# A minibinder at the helix and strand surface of a GCN5 acetyltransferase

The target is a GCN5 N-acetyltransferase from Bifidobacterium psychraerophilum, possibly one domain of the full protein. Its site is a surface where helices meet strands and their connecting loops, and the design facing it is a helical minibinder of 77 residues.

Target sequence: MGSNRTERLLLSRPTVDDLDVVHKLHADPRVWTHLPQGRHTSLEESRSMLKGWITDWDHEGIGYWIIRDLNEAFVGVGGIRMRHGCWNIYYRLAPEQWHHGYATEIARKALSTAHSLHPNMPVIINVLERNTASVRVAAHLGLLLVARDEDGSAANAERCIYADRPVEQSLVDAFLS

Starting binder: MEDGFDEPLTEEEFKLYKLFNKKMQEFSKDPKFAKNYAKLFEKGSKLFKKFLKENKGKSYEELEKLLKKMIKENFEK

Co-folded model of the target and the binder:
């Protein structure tokens, strides 16, 4: 049972029973418009990712959420994950759930959760510059650009890191490498 | 309700956010600021938030000129 919620969303820890919704989401080319090669092409790719999320929860007591609306309809996935000594915000929403402000709502909850759990740890979001919607989410949260990969391949060009505070160069290098 | 605490940026404010970040990234590559990057970030964040509050409702042309002036006065002297 998810004890966490926002104004309009229910947040719960992932279980193996979430595989089909997670796969449907990550196999949908519409959610990979900015990075088509990221799309999952097999159920096993999604199962491996989901297992990693469950493992994060088992070890850290926190991780990415499965997100549903108040009627329990699937909305997407997202939250925080510890990576390289910081909190990484992630979200991915079903296309049918776009344009309701849910991404910002989830990201704000993720940011506040990160601050509550480890206030001294930086919070970042890693986005492609051309993903204007996610750049708007970062802007809305008051995050600032701390790094930009100007030498990325054409497929990954202009990967950007936004953060809530200054971050060490070693962290930047780890995320952009 | 928790969602009433922060308001979305307007389209004009979002354009300024992108311009500001581009300028801050240019400064982060300048050897004069390299050893003080954390202070650059903190100063920039505070100044940008203050700038948006003080100039609410102005046109993008006005905001762009004022932002460039603020940047020049605080980072290029």
């Amino acid at each position: 049972m998810g004890s966490n919620r926002t104004e309009r969303l229910l947040l719960s820890r992932p279980t193996v029973d979430d595989l089909d919704v997670v796969h449907k989401l990550h196999a949908d080319p519409r959610v990979w418009t900015h990075l088509p090669q990221g799309r999952h092409t097999s159920l096993e790719e999604s199962r491996s990712m989901l297992k990693g999320w469950i493992t994060d929860w088992d070890h850290e007591g926190i991780g990415y959420w499965i997100i549903r609306d108040l009627n329990e309809a699937f909305v997407g996935v997202g939250g925080i994950r510890m990576r390289h000594g910081c909190w990484n915000i992630y979200y991915r929403l079903a296309p049918e759930q776009w344009h309701h402000g849910y991404a910002t709502e989830i990201a704000r909850k993720a940011l506040s959760t990160a601050h509550s759990l480890h206030p001294n740890m930086p919070v970042i979001i890693n986005v492609l510059e051309r993903n204007t919607a996610s750049v708007r989410v970062a802007a809305h949260l008051g995050l600032l650009l701390v790094a930009r990969d100007e030498d990325g391949s054409a497929a990954n060009a202009e990967r950007c890191i936004y953060a809530d505070r200054p971050v060490e160069q070693s962290l930047v290098d780890a995320f952009l490498s | 309700m928790e969602d009433g605490f922060d308001e979305p940026l307007t389209e004009e404010e979002f354009k300024l956010y992108k311009l500001f970040n581009k300028k801050m990234q240019e400064f982060s590559k300048d050897p004069k600021f390299a050893k003080n990057y954390a202070k650059l970030f903190e100063k920039g964040s505070k100044l940008f938030k203050k700038f948006l509050k003080e100039n609410k409702g102005k046109s993008y042309e006005e905001l762009e000129k004022l932002l460039k002036k603020m940047i020049k006065e605080n980072f290029e002297k």

Every structure and effect here is computed, by comparing predicted interfaces, and none is measured. Each round mutates the parent sequence, meaning the best design so far, and is judged against it.

## The first and second helices

Could p.Phe14Ile + p.Tyr17Phe cost the binder some of its grip on the target? Yes, the predicted grip loosens sharply. In the parent, Phe14 rests on the target's Thr132, Val135, Arg136 and Ala139, while Tyr17 touches Ala139 and Tyr162 and hydrogen bonds to the Leu143 backbone. The variant gives up a ring and a hydroxyl together and has no reliable placement, so neither loss can be singled out.

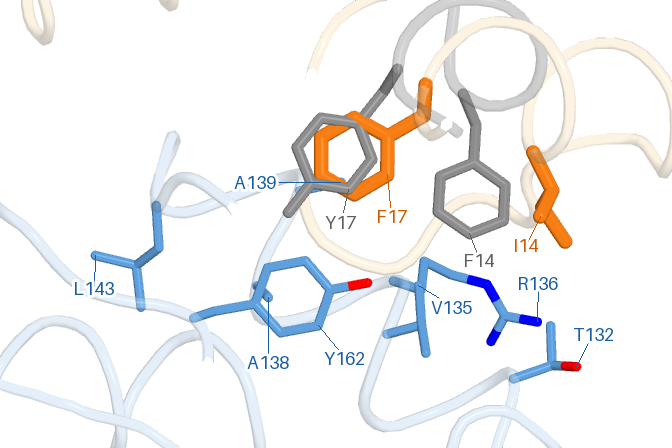
Binder mutations p.Phe14Ile + p.Tyr17Phe near target Val135, Arg136, Ala139 and Tyr162, with old side chains gray, new ones orange and target residues blue. Here and below, any dashes link polar atoms that lie close in one sampled model; some don't hold up in repeat predictions, and the text doesn't count them.

What does p.Ala38Val + p.Phe41Leu do to binding? It weakens predicted binding. The binder's Ala38 only grazes target Pro166, but Phe41 spreads across Leu144, Val146, Asp164, Arg165 and Pro166. Leucine may cover that patch less well, or valine may crowd it. The variant's position is too uncertain to say.

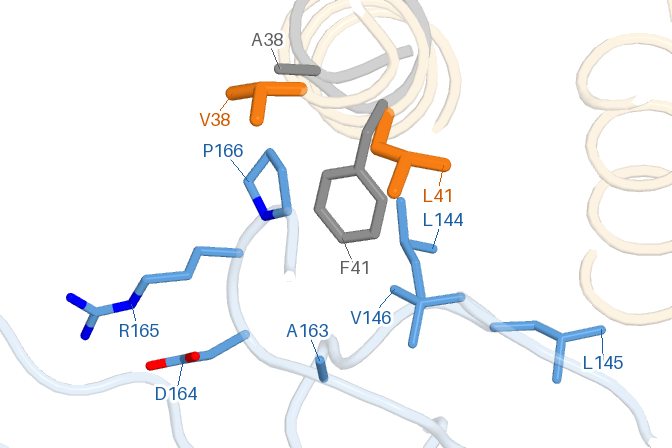
Binder mutations p.Ala38Val + p.Phe41Leu near target Leu144, Val146 and Pro166, with the variant laid onto the earlier pose.

Does p.Phe41His make this a weaker binder? Yes, much weaker in the model, with no dependable pose. Histidine keeps a ring, but a smaller, polar one, which probably suits the greasy surface of target Leu144, Val146 and Pro166 poorly. The starting design remains the parent.

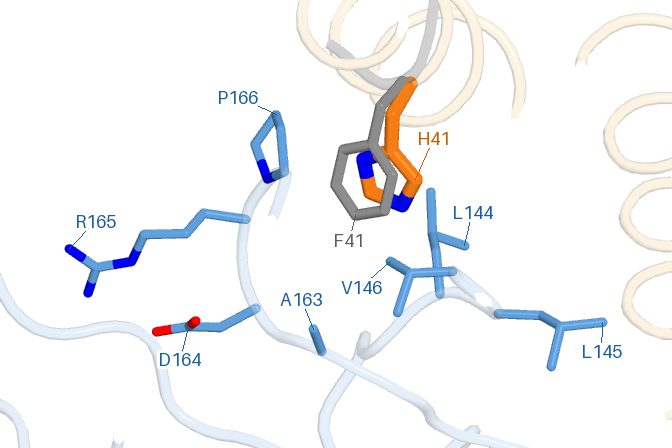
Binder mutation p.Phe41His near target Leu144, Val146 and Pro166, with the variant laid onto the earlier pose.

## The N-terminal loop and the aromatic side chains

Would p.Phe5Tyr + p.Gly44Ala disrupt binding? No, it enhances predicted binding, and both mutations enter the parent sequence. The binder's Phe5 has no steady contact, whereas Tyr5 lies against target Ala139, His140 and Gly142, and its backbone hydrogen bonds to Arg108 and the His140 backbone. Binder position 44 makes no lasting contact either way, though alanine may steady the second helix. Either mutation could be contributing.

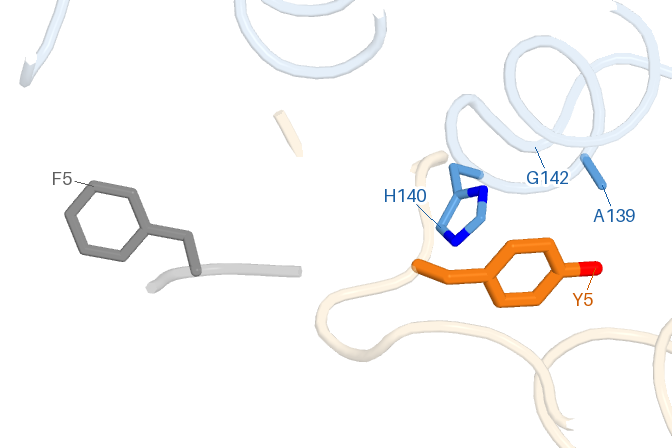
Binder mutation p.Phe5Tyr beside target Ala139, His140 and Gly142, with the old binder laid onto the new pose.

Would p.Phe20Ile + p.Phe41Trp hurt how the binder sticks? Yes, it's predicted to hurt badly, leaving no credible pose. The parent's Phe20 and Phe41 both lean on target Leu144. Tryptophan may be too bulky for the patch Phe41 occupies, but the simultaneous loss of the Phe20 ring leaves the cause open.

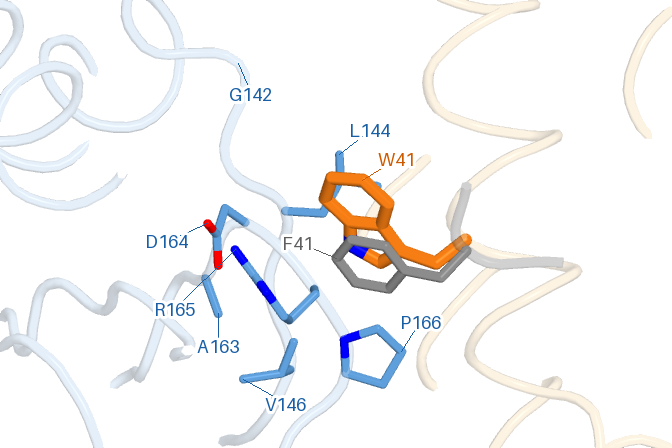
Binder mutation p.Phe41Trp near target Leu144, Val146 and Pro166, with the variant laid onto the earlier pose.

Could p.Phe14Glu loosen the binder's grip? Yes, the modelled grip loosens greatly, and the binder cannot be placed with confidence. Its Phe14 sits on target Val135, Arg136 and Ala139. A glutamate beside an arginine may look attractive, but this spot seems to call for a broad nonpolar face more than a charge.

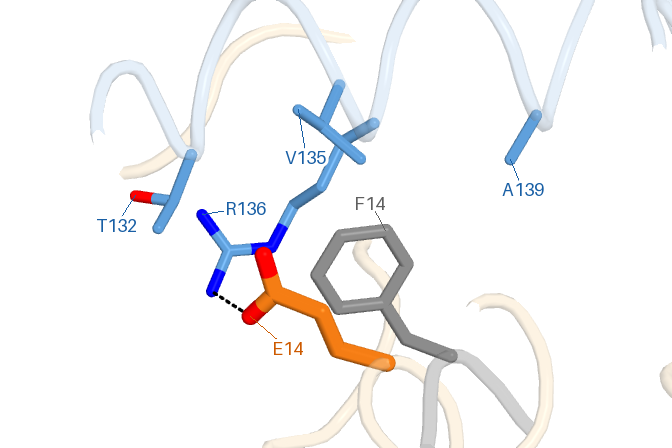
Binder mutation p.Phe14Glu beside target Thr132, Val135, Arg136 and Ala139.

What does p.Phe41Ala do to binding? It weakens predicted binding. The binder adopts a different pose, with Ala41 against target Ala139 and Gly142, away from the Leu144 to Pro166 patch that the ring covers. A methyl group is presumably too small to hold the second helix there.

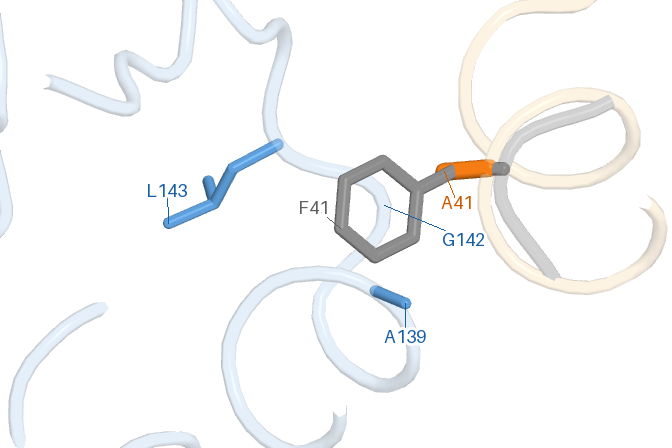
Binder mutation p.Phe41Ala near target Ala139, Gly142 and Leu143, with the old binder laid onto the new pose.

## Polar groups along the first helix

Does p.Gln25Asn make this a weaker binder? Yes, far weaker by prediction, with no trustworthy pose. The parent's Gln25 lies along target Leu145 and Val146 and hydrogen bonds to the Val146 backbone. Asparagine has the same amide on a chain one carbon shorter, so it may fail to reach the strand, and it also favors helices less.

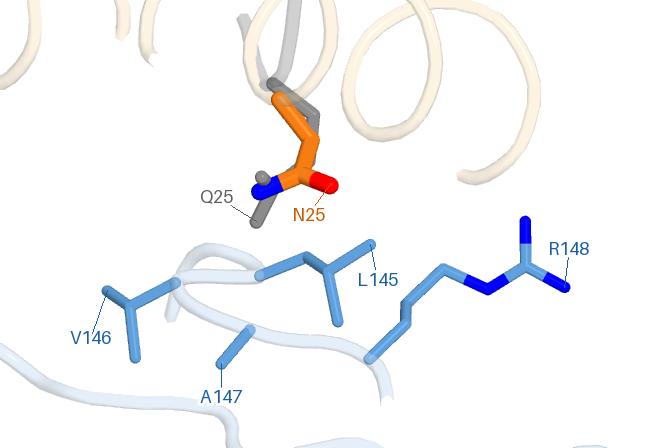
Binder mutation p.Gln25Asn beside target Leu145, Val146, Ala147 and Arg148.

Would p.Asn21Leu disrupt binding? Yes, modelled binding suffers. The binder's Asn21 touches target Leu145 and hydrogen bonds to its backbone. Leucine is similar in size but cannot make that bond, and it ends up against Glu129 and Arg148 in a different pose. The amide likely helps align the helix with the strand.

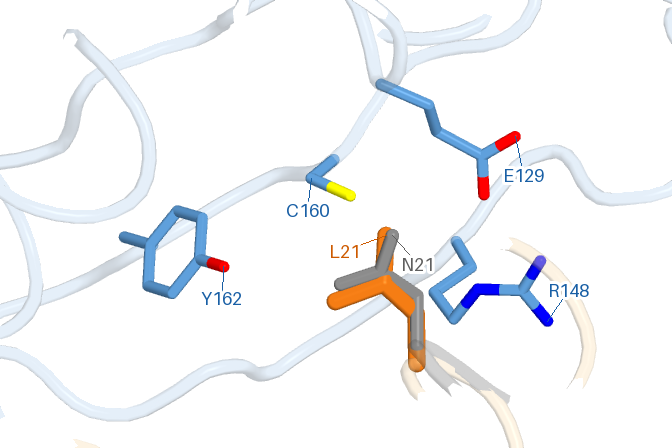
Binder mutation p.Asn21Leu near target Glu129 and Arg148, with the old binder laid onto the new pose.

Would p.Glu11Asp hurt how the binder sticks? No, it's expected to help, and Asp11 joins the parent sequence. Both acids form a salt bridge with target Arg136, but the binder's Glu7 now adds a backbone hydrogen bond to target His140. The shorter side chain may draw the neighboring loop closer while preserving the charge pair.

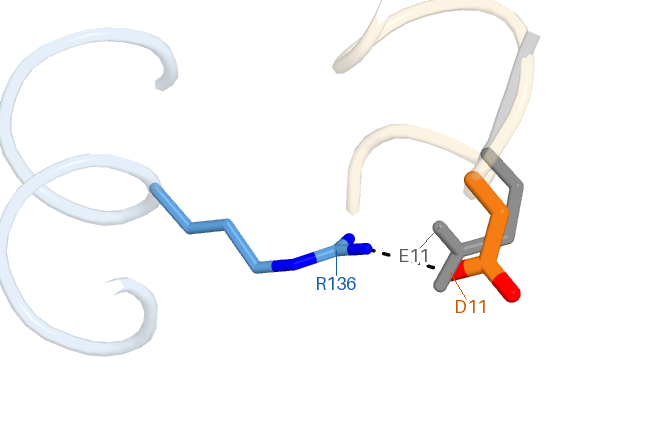
Binder mutation p.Glu11Asp beside target Arg136.

Could p.Glu2Leu + p.Tyr17Asn cost the binder some grip? Yes, a great deal in the prediction, and no convincing pose remains. The binder's Glu2 has no steady contact, so suspicion falls on position 17, although it isn't tested alone. Asparagine is probably too short to replace tyrosine's packing on target Ala139 and Tyr162 or its bond to the Leu143 backbone.

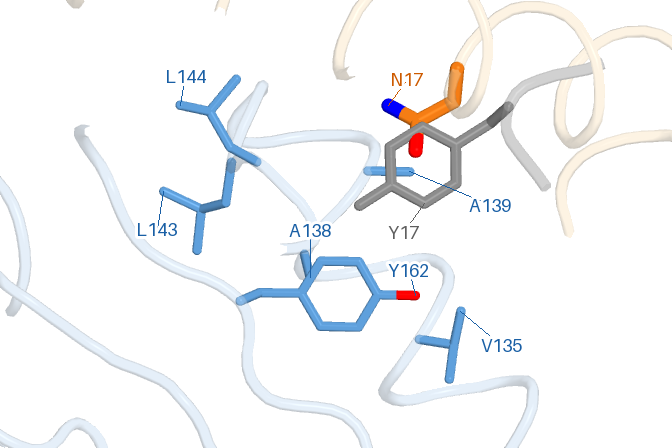
Binder mutation p.Tyr17Asn near target Ala139, Leu143 and Tyr162.

What does p.Tyr17Phe + p.Gln25Ile do to binding? It weakens computed binding. The binder's Phe17 still meets target Ala139 and Tyr162, but without a hydroxyl it loses the bond to Leu143. Ile25 touches target Leu145 and Val146, where this parent's Gln25 touches only Leu145. The pose shifts, and binder Leu9 leaves target Ala139. The missing hydrogen bond is a plausible cause, though isoleucine may share the blame.

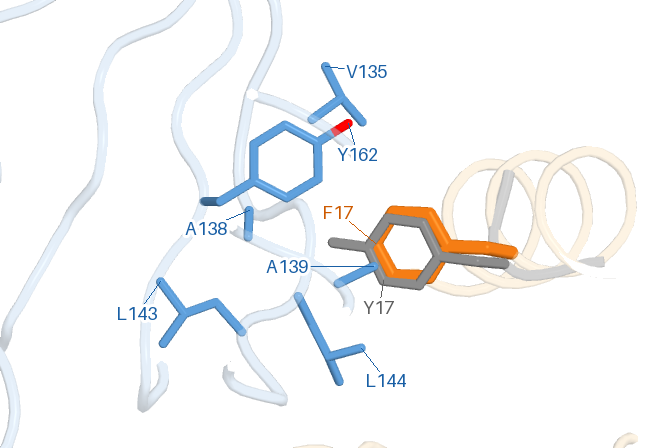
Binder mutation p.Tyr17Phe near target Ala139, Leu143 and Tyr162.

## Around target Pro166 and Arg136

Does p.Phe41Leu on its own make this a weaker binder? Yes, the model finds it weaker. Leu41 keeps target Leu144, Arg165 and Pro166 but loses Val146 and Asp164. The binder's Ala38 settles onto Pro166 as its Tyr37 comes away, and its Glu7 loses the bond to His140. Being hydrophobic is apparently not enough without the ring's breadth.

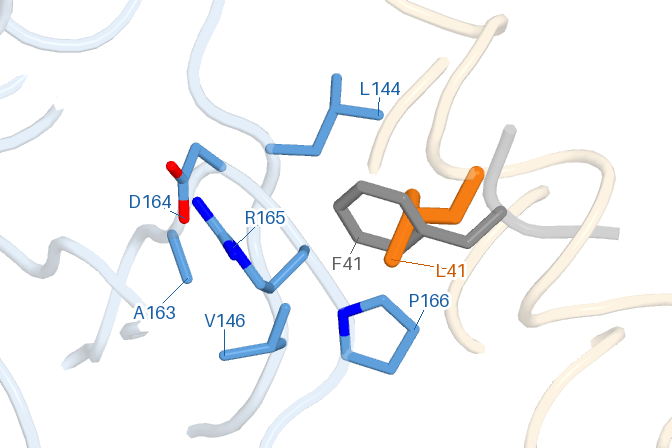
Binder mutation p.Phe41Leu beside target Leu144, Val146, Asp164, Arg165 and Pro166.

Would p.Ala38Ser disrupt binding? No, predicted binding looks about the same, so the parent sequence stays. Ser38 meets target Pro166 more fully than alanine does. As the pose shifts, binder Pro8 gains contact with target His140 while binder Glu7 loses its bond to that residue, and these changes may cancel.

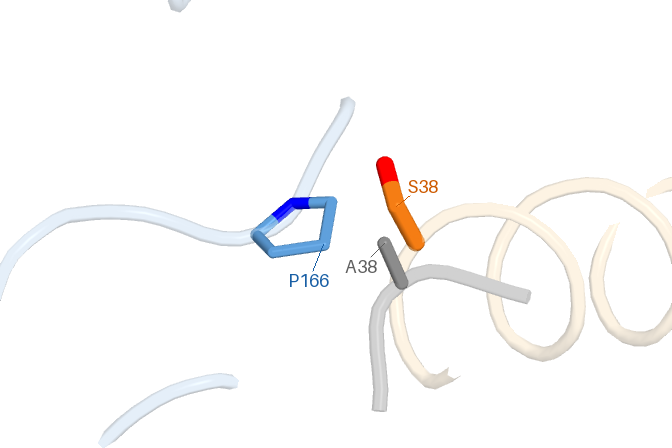
Binder mutation p.Ala38Ser beside target Pro166.

Would p.Leu9Ser hurt how the binder sticks? Yes, it's predicted to hurt. The parent's Leu9 rests on target Ala139, and its backbone hydrogen bonds to Arg136. Ser9 merely brushes Arg136 and His140 in a shifted pose. Leucine's bulk probably holds the loop where its backbone can make that bond.

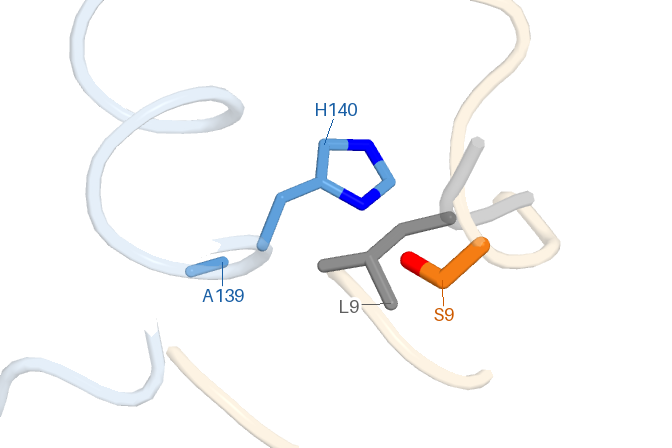
Binder mutation p.Leu9Ser near target Ala139 and His140.

Could p.Pro8Tyr + p.Phe14His loosen the grip? Yes, the computed grip loosens severely, with no reliable pose. In the parent, Pro8 hardly reaches target His140, while Phe14 covers Val135 and Arg136. A polar ring failing there would fit the glutamate result, but removing proline could also unsettle the loop.

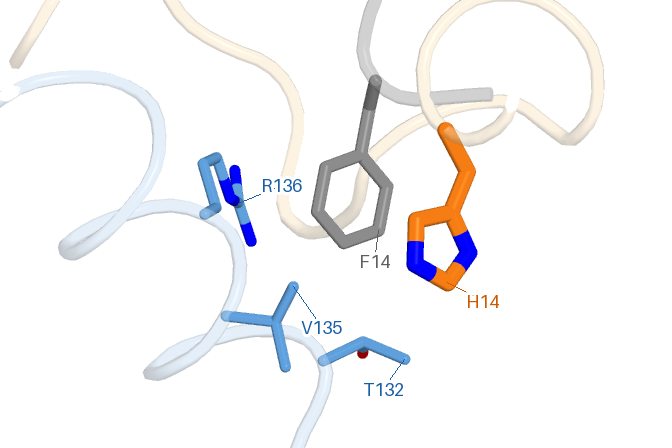
Binder mutation p.Phe14His beside target Thr132, Val135 and Arg136.

## The third helix and the surface around target Leu144

What does p.Leu67Phe do to binding? It strengthens predicted binding, and Phe67 enters the parent sequence. This third-helix position has no steady target contact before or after, yet the binder's Met24 now reaches target Leu144. The larger side chain may adjust how the binder's helices pack, though the contacts don't show how.

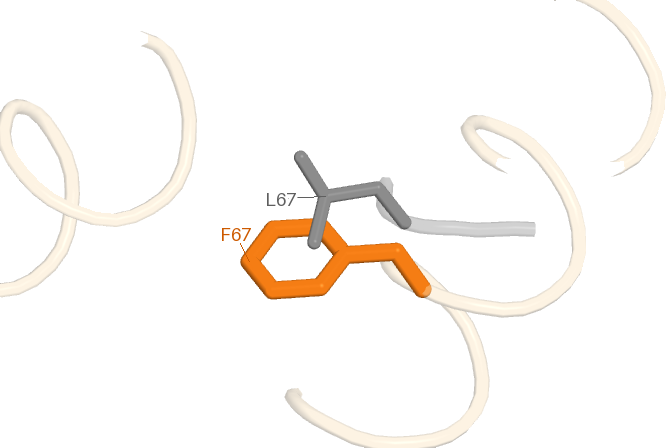
Binder mutation p.Leu67Phe, with no target residue close enough to be drawn.

Does p.Phe20Val + p.Ala38Ser make this a weaker binder? No, a stronger one in the model, and both mutations are kept. The binder's Val20 only skims target Leu144, where Phe20 sits firmly, and Met24 loses that contact. Ser38 closes onto target Pro166. In the shifted pose, binder Tyr5 meets target Trp98 and pairs backbones with His99, while binder Asp6 reaches target Ala103. Serine alone is neutral in an earlier parent, so valine or the combination may be what allows this new seating.

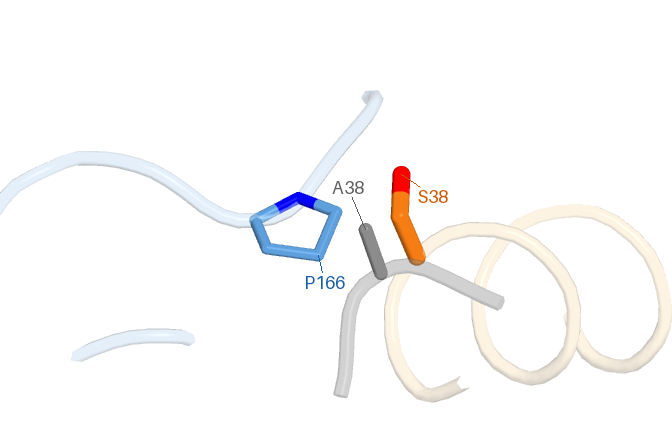
Binder mutation p.Ala38Ser beside target Pro166.

## What this target wants from a binder

The best design carries p.Phe5Tyr + p.Glu11Asp + p.Phe20Val + p.Ala38Ser + p.Gly44Ala + p.Leu67Phe. Its interface is confidently modelled, and it is predicted to bind far better than the starting design.

Final binder: MEDGYDEPLTDEEFKLYKLVNKKMQEFSKDPKFAKNYSKLFEKASKLFKKFLKENKGKSYEELEKLFKKMIKENFEK

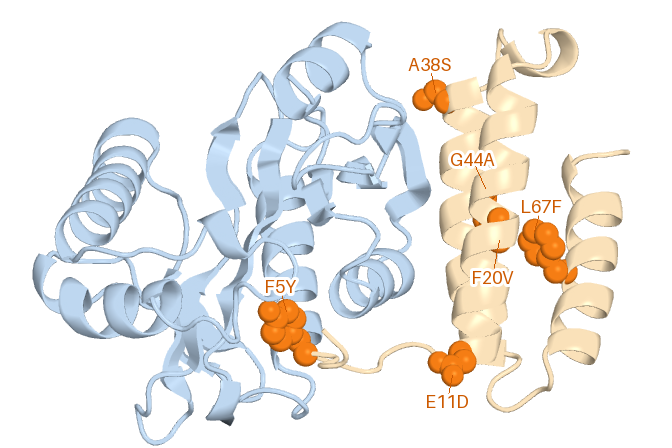
The whole final complex, with the target pale blue, the binder pale orange and side chains that differ from the start as orange spheres.

The predictions favor three aromatic anchors on the binder: Phe41 across the target's Leu144, Val146 and Pro166, Phe14 on Val135 and Arg136, and Tyr17 on Ala139 and Tyr162, with its hydroxyl at the Leu143 backbone. The evidence is firmest for Phe41, since Tyr17 is only ever changed alongside another residue.

Around these, they favor binder Asn21 bonding to the target's Leu145 backbone, a short acid at position 11 for target Arg136, and a hydrophobic Leu9 on target Ala139. The binder's N-terminal loop adds more in the final model, with Tyr5 against target Tyr91 and Trp98, and Asp6 hydrogen bonding to Gly101, Ala103 and Thr104. Small residues at binder positions 20 and 38 do well together, and Phe67 appears to help indirectly.

The models argue against shortening binder Gln25 to asparagine, although it makes no steady contact in the final pose. They also disfavor removing the amide at 21, trimming Leu9 to serine and, above all, putting smaller or more polar side chains in place of the aromatic anchors.